A minibinder against a DUF4313 domain-containing protein

The starting design is a 94-residue helical minibinder that sits with its first and second helices against the target, a DUF4313 domain-containing protein from Anaerobutyricum. All structures and binding effects described here come from prediction rather than measurement.

Target sequence: MDNRITYTNWGKTYDLDLVRATYANNGNLAVIAFVAGTHERYGDITVNIEDLPNHWACIDTNNMQGIFEILLESGLAENTGYTMESGYCKYPIASFDLAKLPDYEEYLNKAGCKE

Starting design: QKKKKKFSKKEKEELLKELFELFQELKKLGIKPKNEEQKQELKQISSLGRKIINAFVSGVNEDDVDLFEDLLKKVGVDEELIKKIIEVARKMLQ

Computed backbone of the complex, before any changes:
Amino acid sequence: MDNRITYTNWGKTYDLDLVRATYANNGNLAVIAFVAGTHERYGDITVNIEDLPNHWACIDTNNMQGIFEILLESGLAENTGYTMESGYCKYPIASFDLAKLPDYEEYLNKAGCKE
Amino acid sequence: QKKKKKFSKKEKEELLKELFELFQELKKLGIKPKNEEQKQELKQISSLGRKIINAFVSGVNEDDVDLFEDLLKKVGVDEELIKKIIEVARKMLQ
Repeated sequence: MDNRITYTNWGKTYDLDLVRATYANNGNLAVIAFVAGTHERYGDITVNIEDLPNHWACIDTNNMQGIFEILLESGLAENTGYTMESGYCKYPIASFDLAKLPDYEEYLNKAGCKE
Repeated sequence: QKKKKKFSKKEKEELLKELFELFQELKKLGIKPKNEEQKQELKQISSLGRKIINAFVSGVNEDDVDLFEDLLKKVGVDEELIKKIIEVARKMLQ
């Protein structure tokens, strides 16, 4: 799966399927993680701070330790070299390969049909 | 008329990085509105800036870039910074 990563947090390992959406308030890219197989929402890997190009996003390294390095290793994203601050946190900015990220609404429709 | 150049993925990314850095310089100026008119002009600048930074996906036309330039001049942005910003933005025209 082109959009799947393996993420370990607090000793628990997850296979996560990443999908693309947009934040309603400014149209910024949102990347959302779902647990593979169960389709349970794990959370947002992105943080919405200020306007960015449609394929760039701030990565929530504050809540998901190690996620940025995994994104880079997987080839789903490249490092822009920039960070963005919000409050006391700095978030790296990634440039995503959107072709590898399925659409969020389409993903939900498939998951909803299983119910 | 000059045909629009197709940009590679790498070329688009480099243009976006250049524009992003210029927008960060603009943000650092910390321009405060002097009156309600300037407050509205600053809102328009923000809206147009969002459109321009997403030009490769949703498009931007020459009128949008021209208005952006005019508004930046009205609020007192340095002419050298405006020139740099507009030069990059015009490369992104649809």

On the binder's first helix, Glu13 hydrogen-bonds to the target's His55, Trp56 and Ser95. Binder Leu16 rests on target Pro53, while binder Lys17, Phe20 and Glu21 cover a patch around target Trp56 and Tyr82, and binder Lys27 pairs with target Glu50. From the second helix, Arg50, Ile53 and Asn54 meet the target loop running from Asp51 to Asn54. Both chains have an Asn54, so I will specify which is meant. Every mutation is in the binder, and each candidate is built on the running best and compared with it.

The first candidate is Leu16Thr, and its predicted strength of binding grows. Leucine touches only the target's Pro53, whereas threonine reaches Trp56 as well, and binder Lys9 gains a salt bridge to target Asp97. A compact, branched side chain may let the first helix settle more snugly. This becomes the running best.

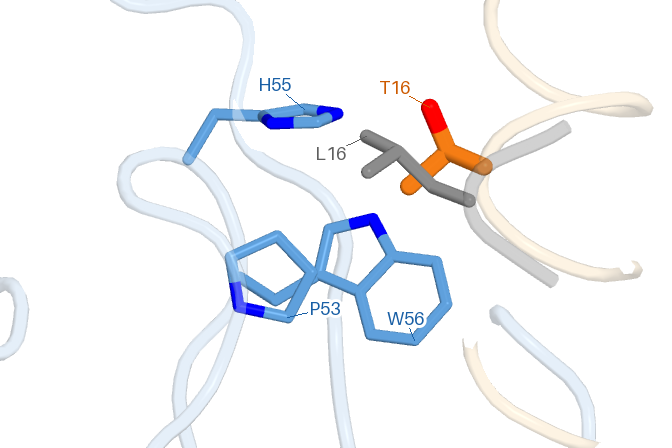
Leu16Thr beside target Pro53, His55 and Trp56, with the old side chain gray, the new one orange and target residues blue. These views use one predicted model apiece and draw its polar contacts as dashes; the text counts only contacts that most of the models share.

Next come Glu13Asp, Phe68Tyr and Lys83Arg, which together seem to hurt modelled binding badly. Aspartate, one methylene shorter than glutamate, loses the hydrogen bonds to target His55, Trp56 and Ser95 and sits near the like charge of target Glu78. The bridge from binder Lys9 goes too. Positions 68 and 83 lie away from the interface, so I suspect position 13, though this candidate cannot isolate it.

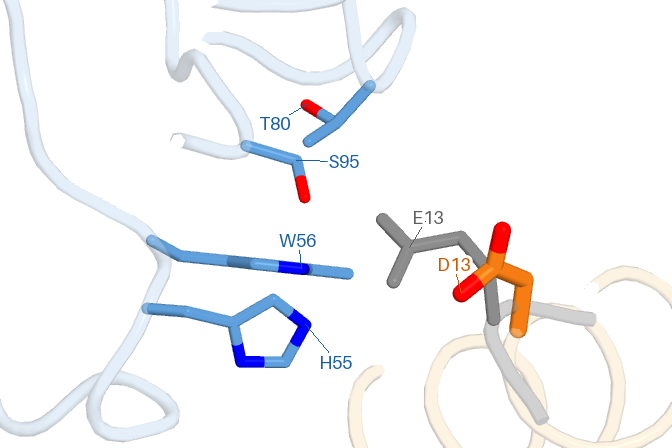
Glu13Asp with target His55, Trp56, Thr80 and Ser95.

With Gln38His, predicted affinity is essentially maintained. This second-helix position makes no lasting contact with the target as either residue. Binder Asn54 picks up a contact with target Pro53, to no evident benefit, and the mutation is not kept.

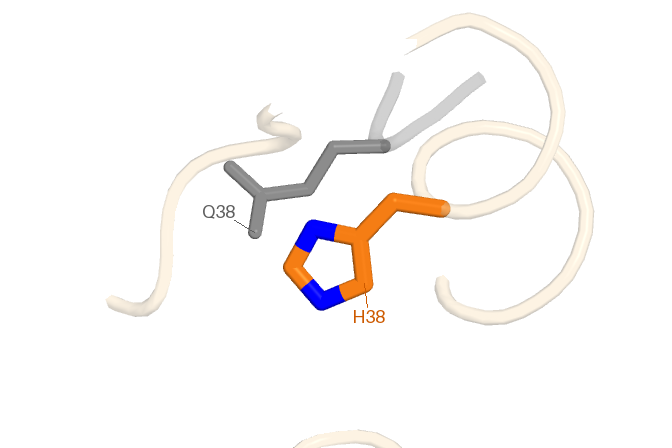
Gln38His, with no target residue near enough to be drawn.

The computed effect of Glu13Ser, Lys27Arg and Ile53Leu is strongly negative. Arg27 preserves the salt bridge to target Glu50, and Leu53 keeps target Pro53 while adding Leu52. Ser13, however, falls out of contact, and the binder's Lys9, Thr16 and Lys17 each lose a partner. Scattered gains elsewhere do not compensate, and serine's short reach is the likeliest problem.

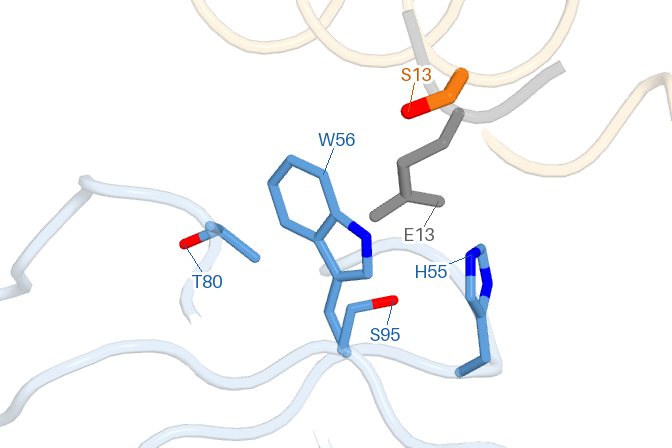
Glu13Ser with target His55, Trp56, Thr80 and Ser95.

Another candidate combines Glu13Asp, Asn61Thr and Glu87Ala, and the model estimates greatly diminished binding. Neither the loop position 61 nor the fourth-helix position 87 engages the target. Asp13 again gives up the hydrogen bonds and approaches target Glu78, and binder Lys9 again lets go of target Asp97. The shared mutation is the natural suspect.

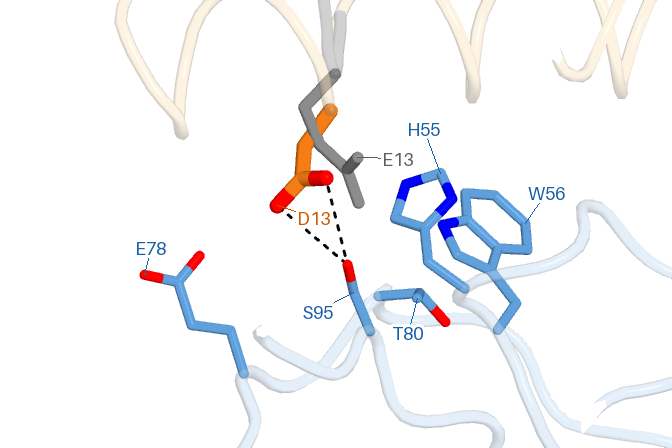
Glu13Asp with target His55, Trp56, Glu78, Thr80 and Ser95.

In the Lys9Asn, Glu13Tyr and Phe20Asn variant, the predicted bond with the target is much weaker than in the running best. The binder can no longer be placed reliably, so there are no new contacts to read. The mutations remove the charge facing target Asp97, the carboxylate at His55 and Ser95, and the ring lying against Leu52, Trp56 and Tyr82. Any of these could matter.

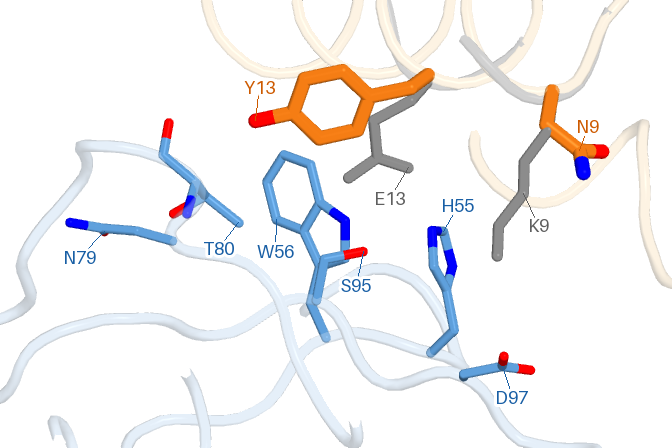
Glu13Tyr and Lys9Asn, laid onto the earlier design's pose, with target His55, Trp56, Asn79, Thr80, Ser95 and Asp97.

For Phe20Tyr, Arg50Tyr and Asn54His together, the computed strength of binding shrinks sharply. Tyr20 keeps phenylalanine's partners. In the running best, Arg50 pairs with target Asp51 and hydrogen-bonds to target Asn28 and Asn54 and the backbone of Gly27 and Leu52. Tyrosine bonds only to the backbone of Asn26 and Gly27 and leans on Asp51 without a complementary charge. Binder His54 keeps the backbone bond to target Asn54 but loses the side-chain one. The thinner polar network probably explains the drop, though I cannot divide the blame.

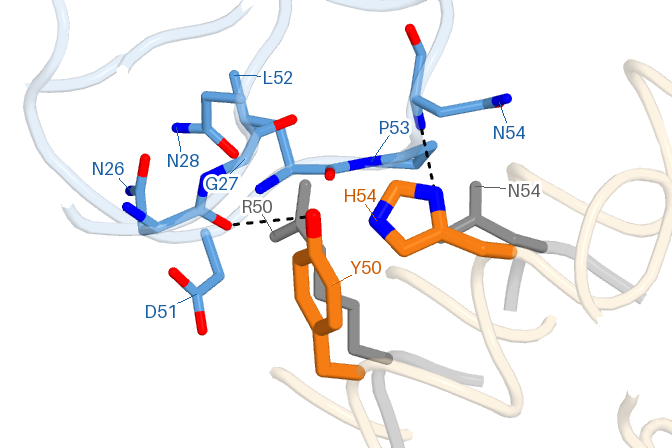
Arg50Tyr and Asn54His with target Asn26, Gly27, Asn28 and the Asp51 to Asn54 loop.

Thr16Lys, on its own, looks very damaging to predicted binding. Threonine sits against target Pro53 and Trp56, but with lysine the model finds no trustworthy arrangement of the complex. Presumably a long, charged side chain cannot be accommodated between those rings.

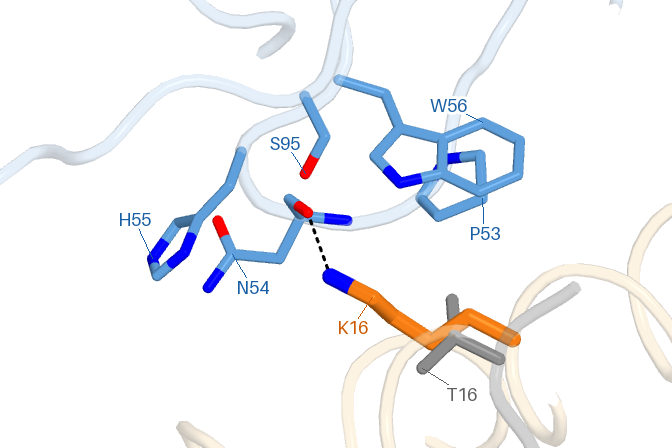
Thr16Lys with target Pro53, Asn54, His55, Trp56 and Ser95.

With Ser8Thr, Ser46Arg and Asp66Lys, modelled affinity increases. On the second helix, Ser46 only grazes target Asp51, while arginine has the length and charge to form a salt bridge with it. Positions 8 and 66 stay clear of the target. The bridge is the visible gain, but no candidate tests it alone, and the added positive charge may help generally against this acidic target. All three mutations pass into the new running best.

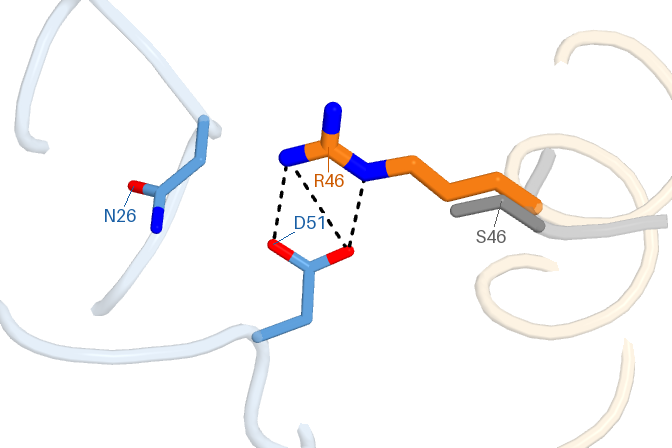
Ser46Arg with target Asn26 and Asp51.

The predicted effect of Ile53Arg is negative. Isoleucine offers a hydrophobic surface to target Pro53, whereas arginine only brushes Asp51, Leu52 and Pro53, forming no salt bridge. Binder Arg50 also loses its hydrogen bond to the backbone of target Gly27. Nonpolar packing appears more useful here than another charge.

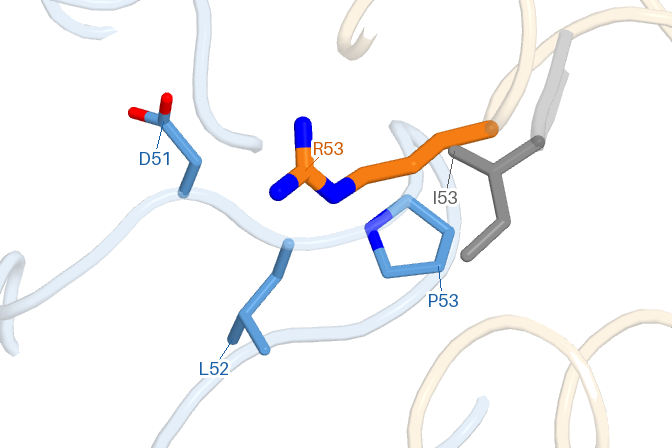
Ile53Arg with target Asp51, Leu52 and Pro53.

For Lys9Ile, Glu13Trp and Arg46Glu, the model estimates a steep fall in binding. It cannot dock the binder convincingly, so I can only reason from the old contacts. The mutations remove the partner of target Asp97, put a bulky ring in place of the hydrogen-bonding glutamate, and set a negative charge where arginine paired with target Asp51.

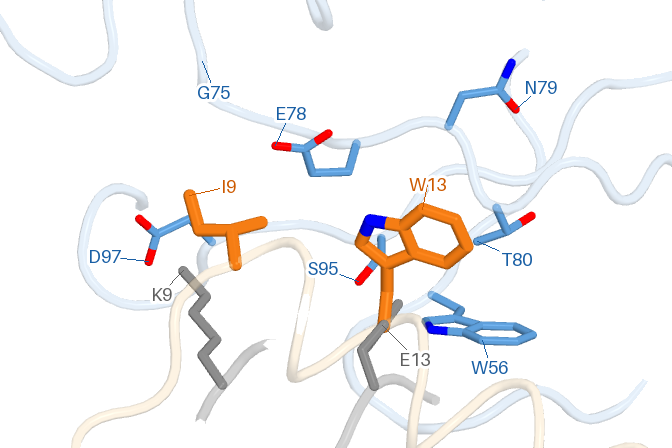
Glu13Trp and Lys9Ile with target Trp56, Gly75, Glu78, Asn79, Thr80, Ser95 and Asp97.

With Glu13Asp alone, the computed bond with the target is far weaker than in the running best. The hydrogen bonds to target His55, Trp56 and Ser95 vanish and the carboxylate ends up near target Glu78. A new salt bridge from binder Lys9 to Glu78 does not rescue it. This mutation is therefore sufficient for a large loss, and since the charge is unchanged, reach seems to be the issue.

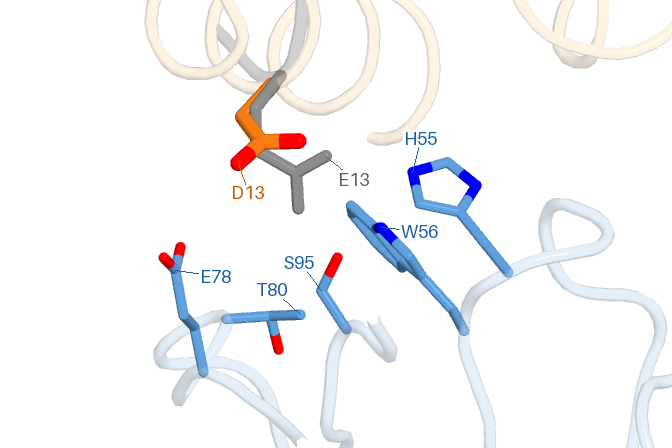
Glu13Asp with target His55, Trp56, Glu78, Thr80 and Ser95.

For Lys9Tyr, Lys17Tyr and Arg46Asn, the expected strength of binding shrinks greatly. Tyr9 trades the salt bridge with target Asp97 for a hydrogen bond to Ser95. Tyr17 keeps target Trp56 and Tyr82 but loses Thr80, and Asn46 no longer reaches Asp51. Binder Glu13 also loses its packing against target Trp56. Stripping away positive charge may be the common thread, though no single mutation can be blamed.

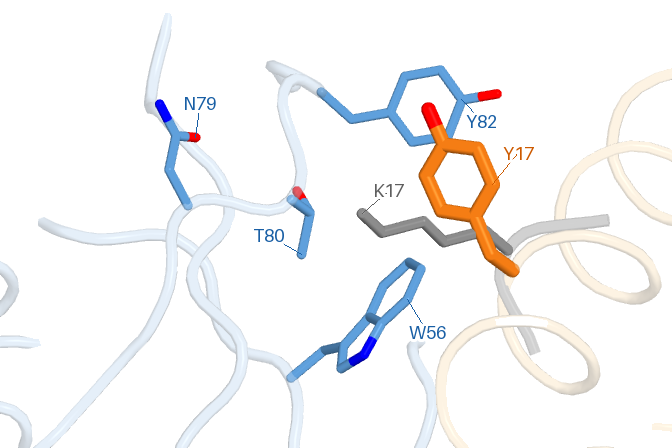
Lys17Tyr with target Trp56, Asn79, Thr80 and Tyr82.

Glu13His seems to hurt modelled binding severely. Histidine makes only glancing contact with target Ser95 and replaces none of glutamate's hydrogen bonds. Binder Lys17 slips off target Thr80, although binder Lys9 finds target Glu78. Polarity alone is apparently not enough at this position.

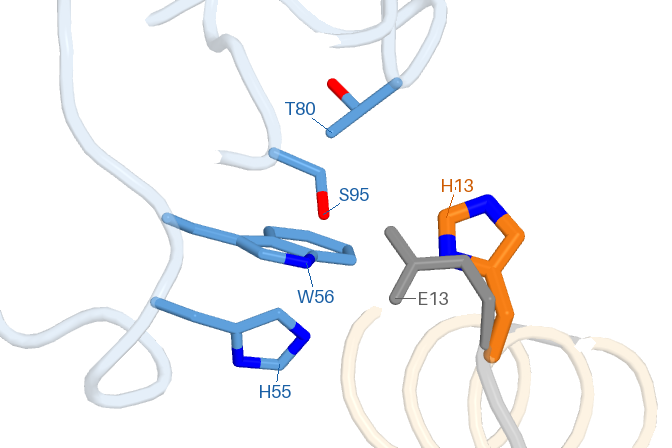
Glu13His with target His55, Trp56, Thr80 and Ser95.

With Glu13Ile, predicted affinity decreases drastically, and no dependable binding mode emerges. Isoleucine could in principle lie against target Trp56, but its side chain cannot hydrogen-bond to it, or to His55 and Ser95. Those bonds probably help fix the first helix in place.

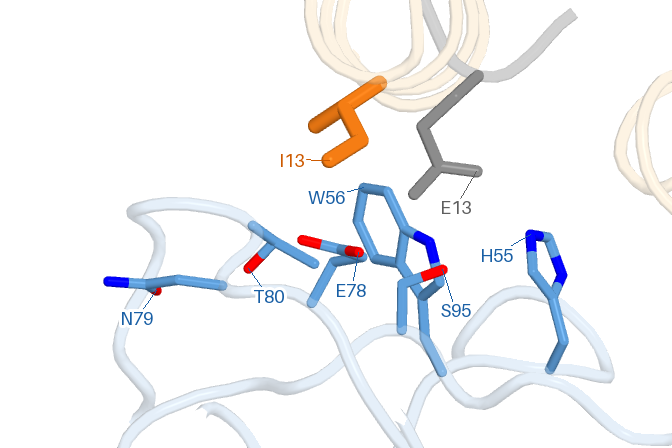
Glu13Ile with target His55, Trp56, Glu78, Asn79, Thr80 and Ser95.

The computed effect of Phe20Trp is neutral. The larger ring retains target Leu52, Trp56 and Tyr82 and extends to Pro53 and Ile93. There is evidently room for it, but the contacts do not explain why the extra surface brings no gain. Phenylalanine stays.

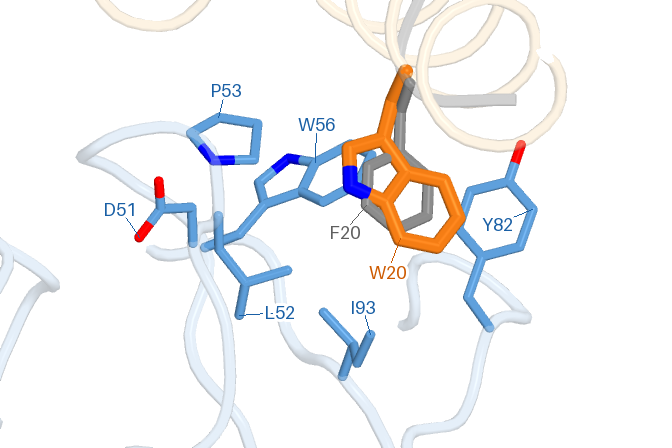
Phe20Trp with target Asp51, Leu52, Pro53, Trp56, Tyr82 and Ile93.

The model estimates that Asn54Leu diminishes binding substantially. The binder's asparagine hydrogen-bonds to both the backbone and side chain of target Asn54, while the similarly sized leucine merely touches it. Binder Arg50 also loses its bonds to target Asn54 and the Leu52 backbone, suggesting that the amide supports its neighbour's interactions as well.

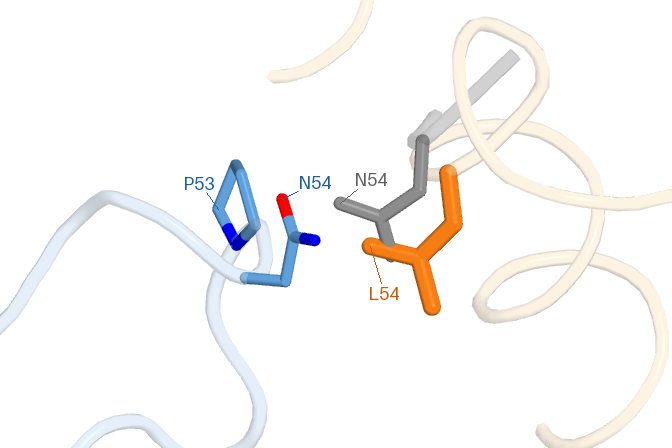
Asn54Leu with target Pro53 and Asn54.

In the Lys6Glu, Thr16Ile and Arg46Lys variant, the predicted bond is about as strong as in the running best. Loop position 6 stays off the target, and Ile16, branched like threonine, keeps target Pro53 and Trp56. Lys46 stays positive but only skims target Asp51, so that salt bridge may be dispensable, unless another mutation offsets its loss. None of the three is kept.

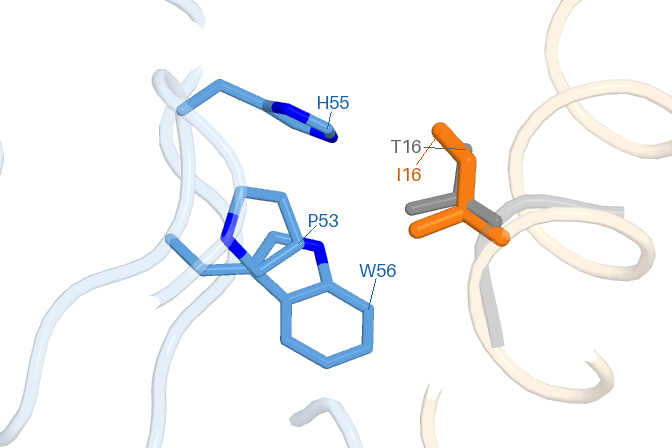
Thr16Ile with target Pro53, His55 and Trp56.

The best design overall carries Ser8Thr, Leu16Thr, Ser46Arg and Asp66Lys. It is predicted to bind far better than the start, with a confidently modelled interface.

Final design: QKKKKKFTKKEKEELTKELFELFQELKKLGIKPKNEEQKQELKQIRSLGRKIINAFVSGVNEDDVKLFEDLLKKVGVDEELIKKIIEVARKMLQ

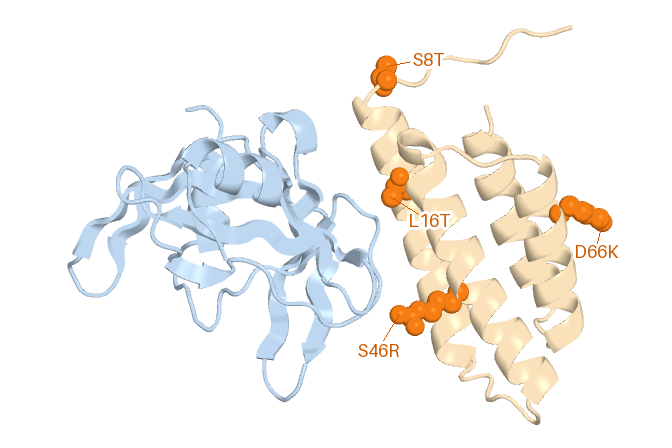
The final complex, with the target pale blue, the binder pale orange and the side chains that differ from the start as orange spheres.

For this target, the predictions most clearly favor glutamate at binder position 13, reaching the target's His55, Trp56 and Ser95. Every replacement tried fares much worse, with aspartate, histidine and isoleucine each tested alone. Nonpolar contact around target Pro53, Trp56 and Tyr82 is best supplied by a compact, branched residue at binder position 16, phenylalanine or tryptophan at 20, and isoleucine at 53. Avoid lysine at 16 and arginine at 53.

On the second helix, the predictions favor binder Asn54 over a hydrophobic substitute and, less certainly, Arg50 beside it, both hydrogen-bonding to the target's loops. Around the edges, keep binder Lys17 and Glu21 against target Tyr82, and positive side chains at binder positions 9, 27 and 46 facing target Asp97, Glu50 and Asp51. Those edge positions were never changed singly, so they are softer preferences than the hydrogen bonds from binder Glu13 and Asn54.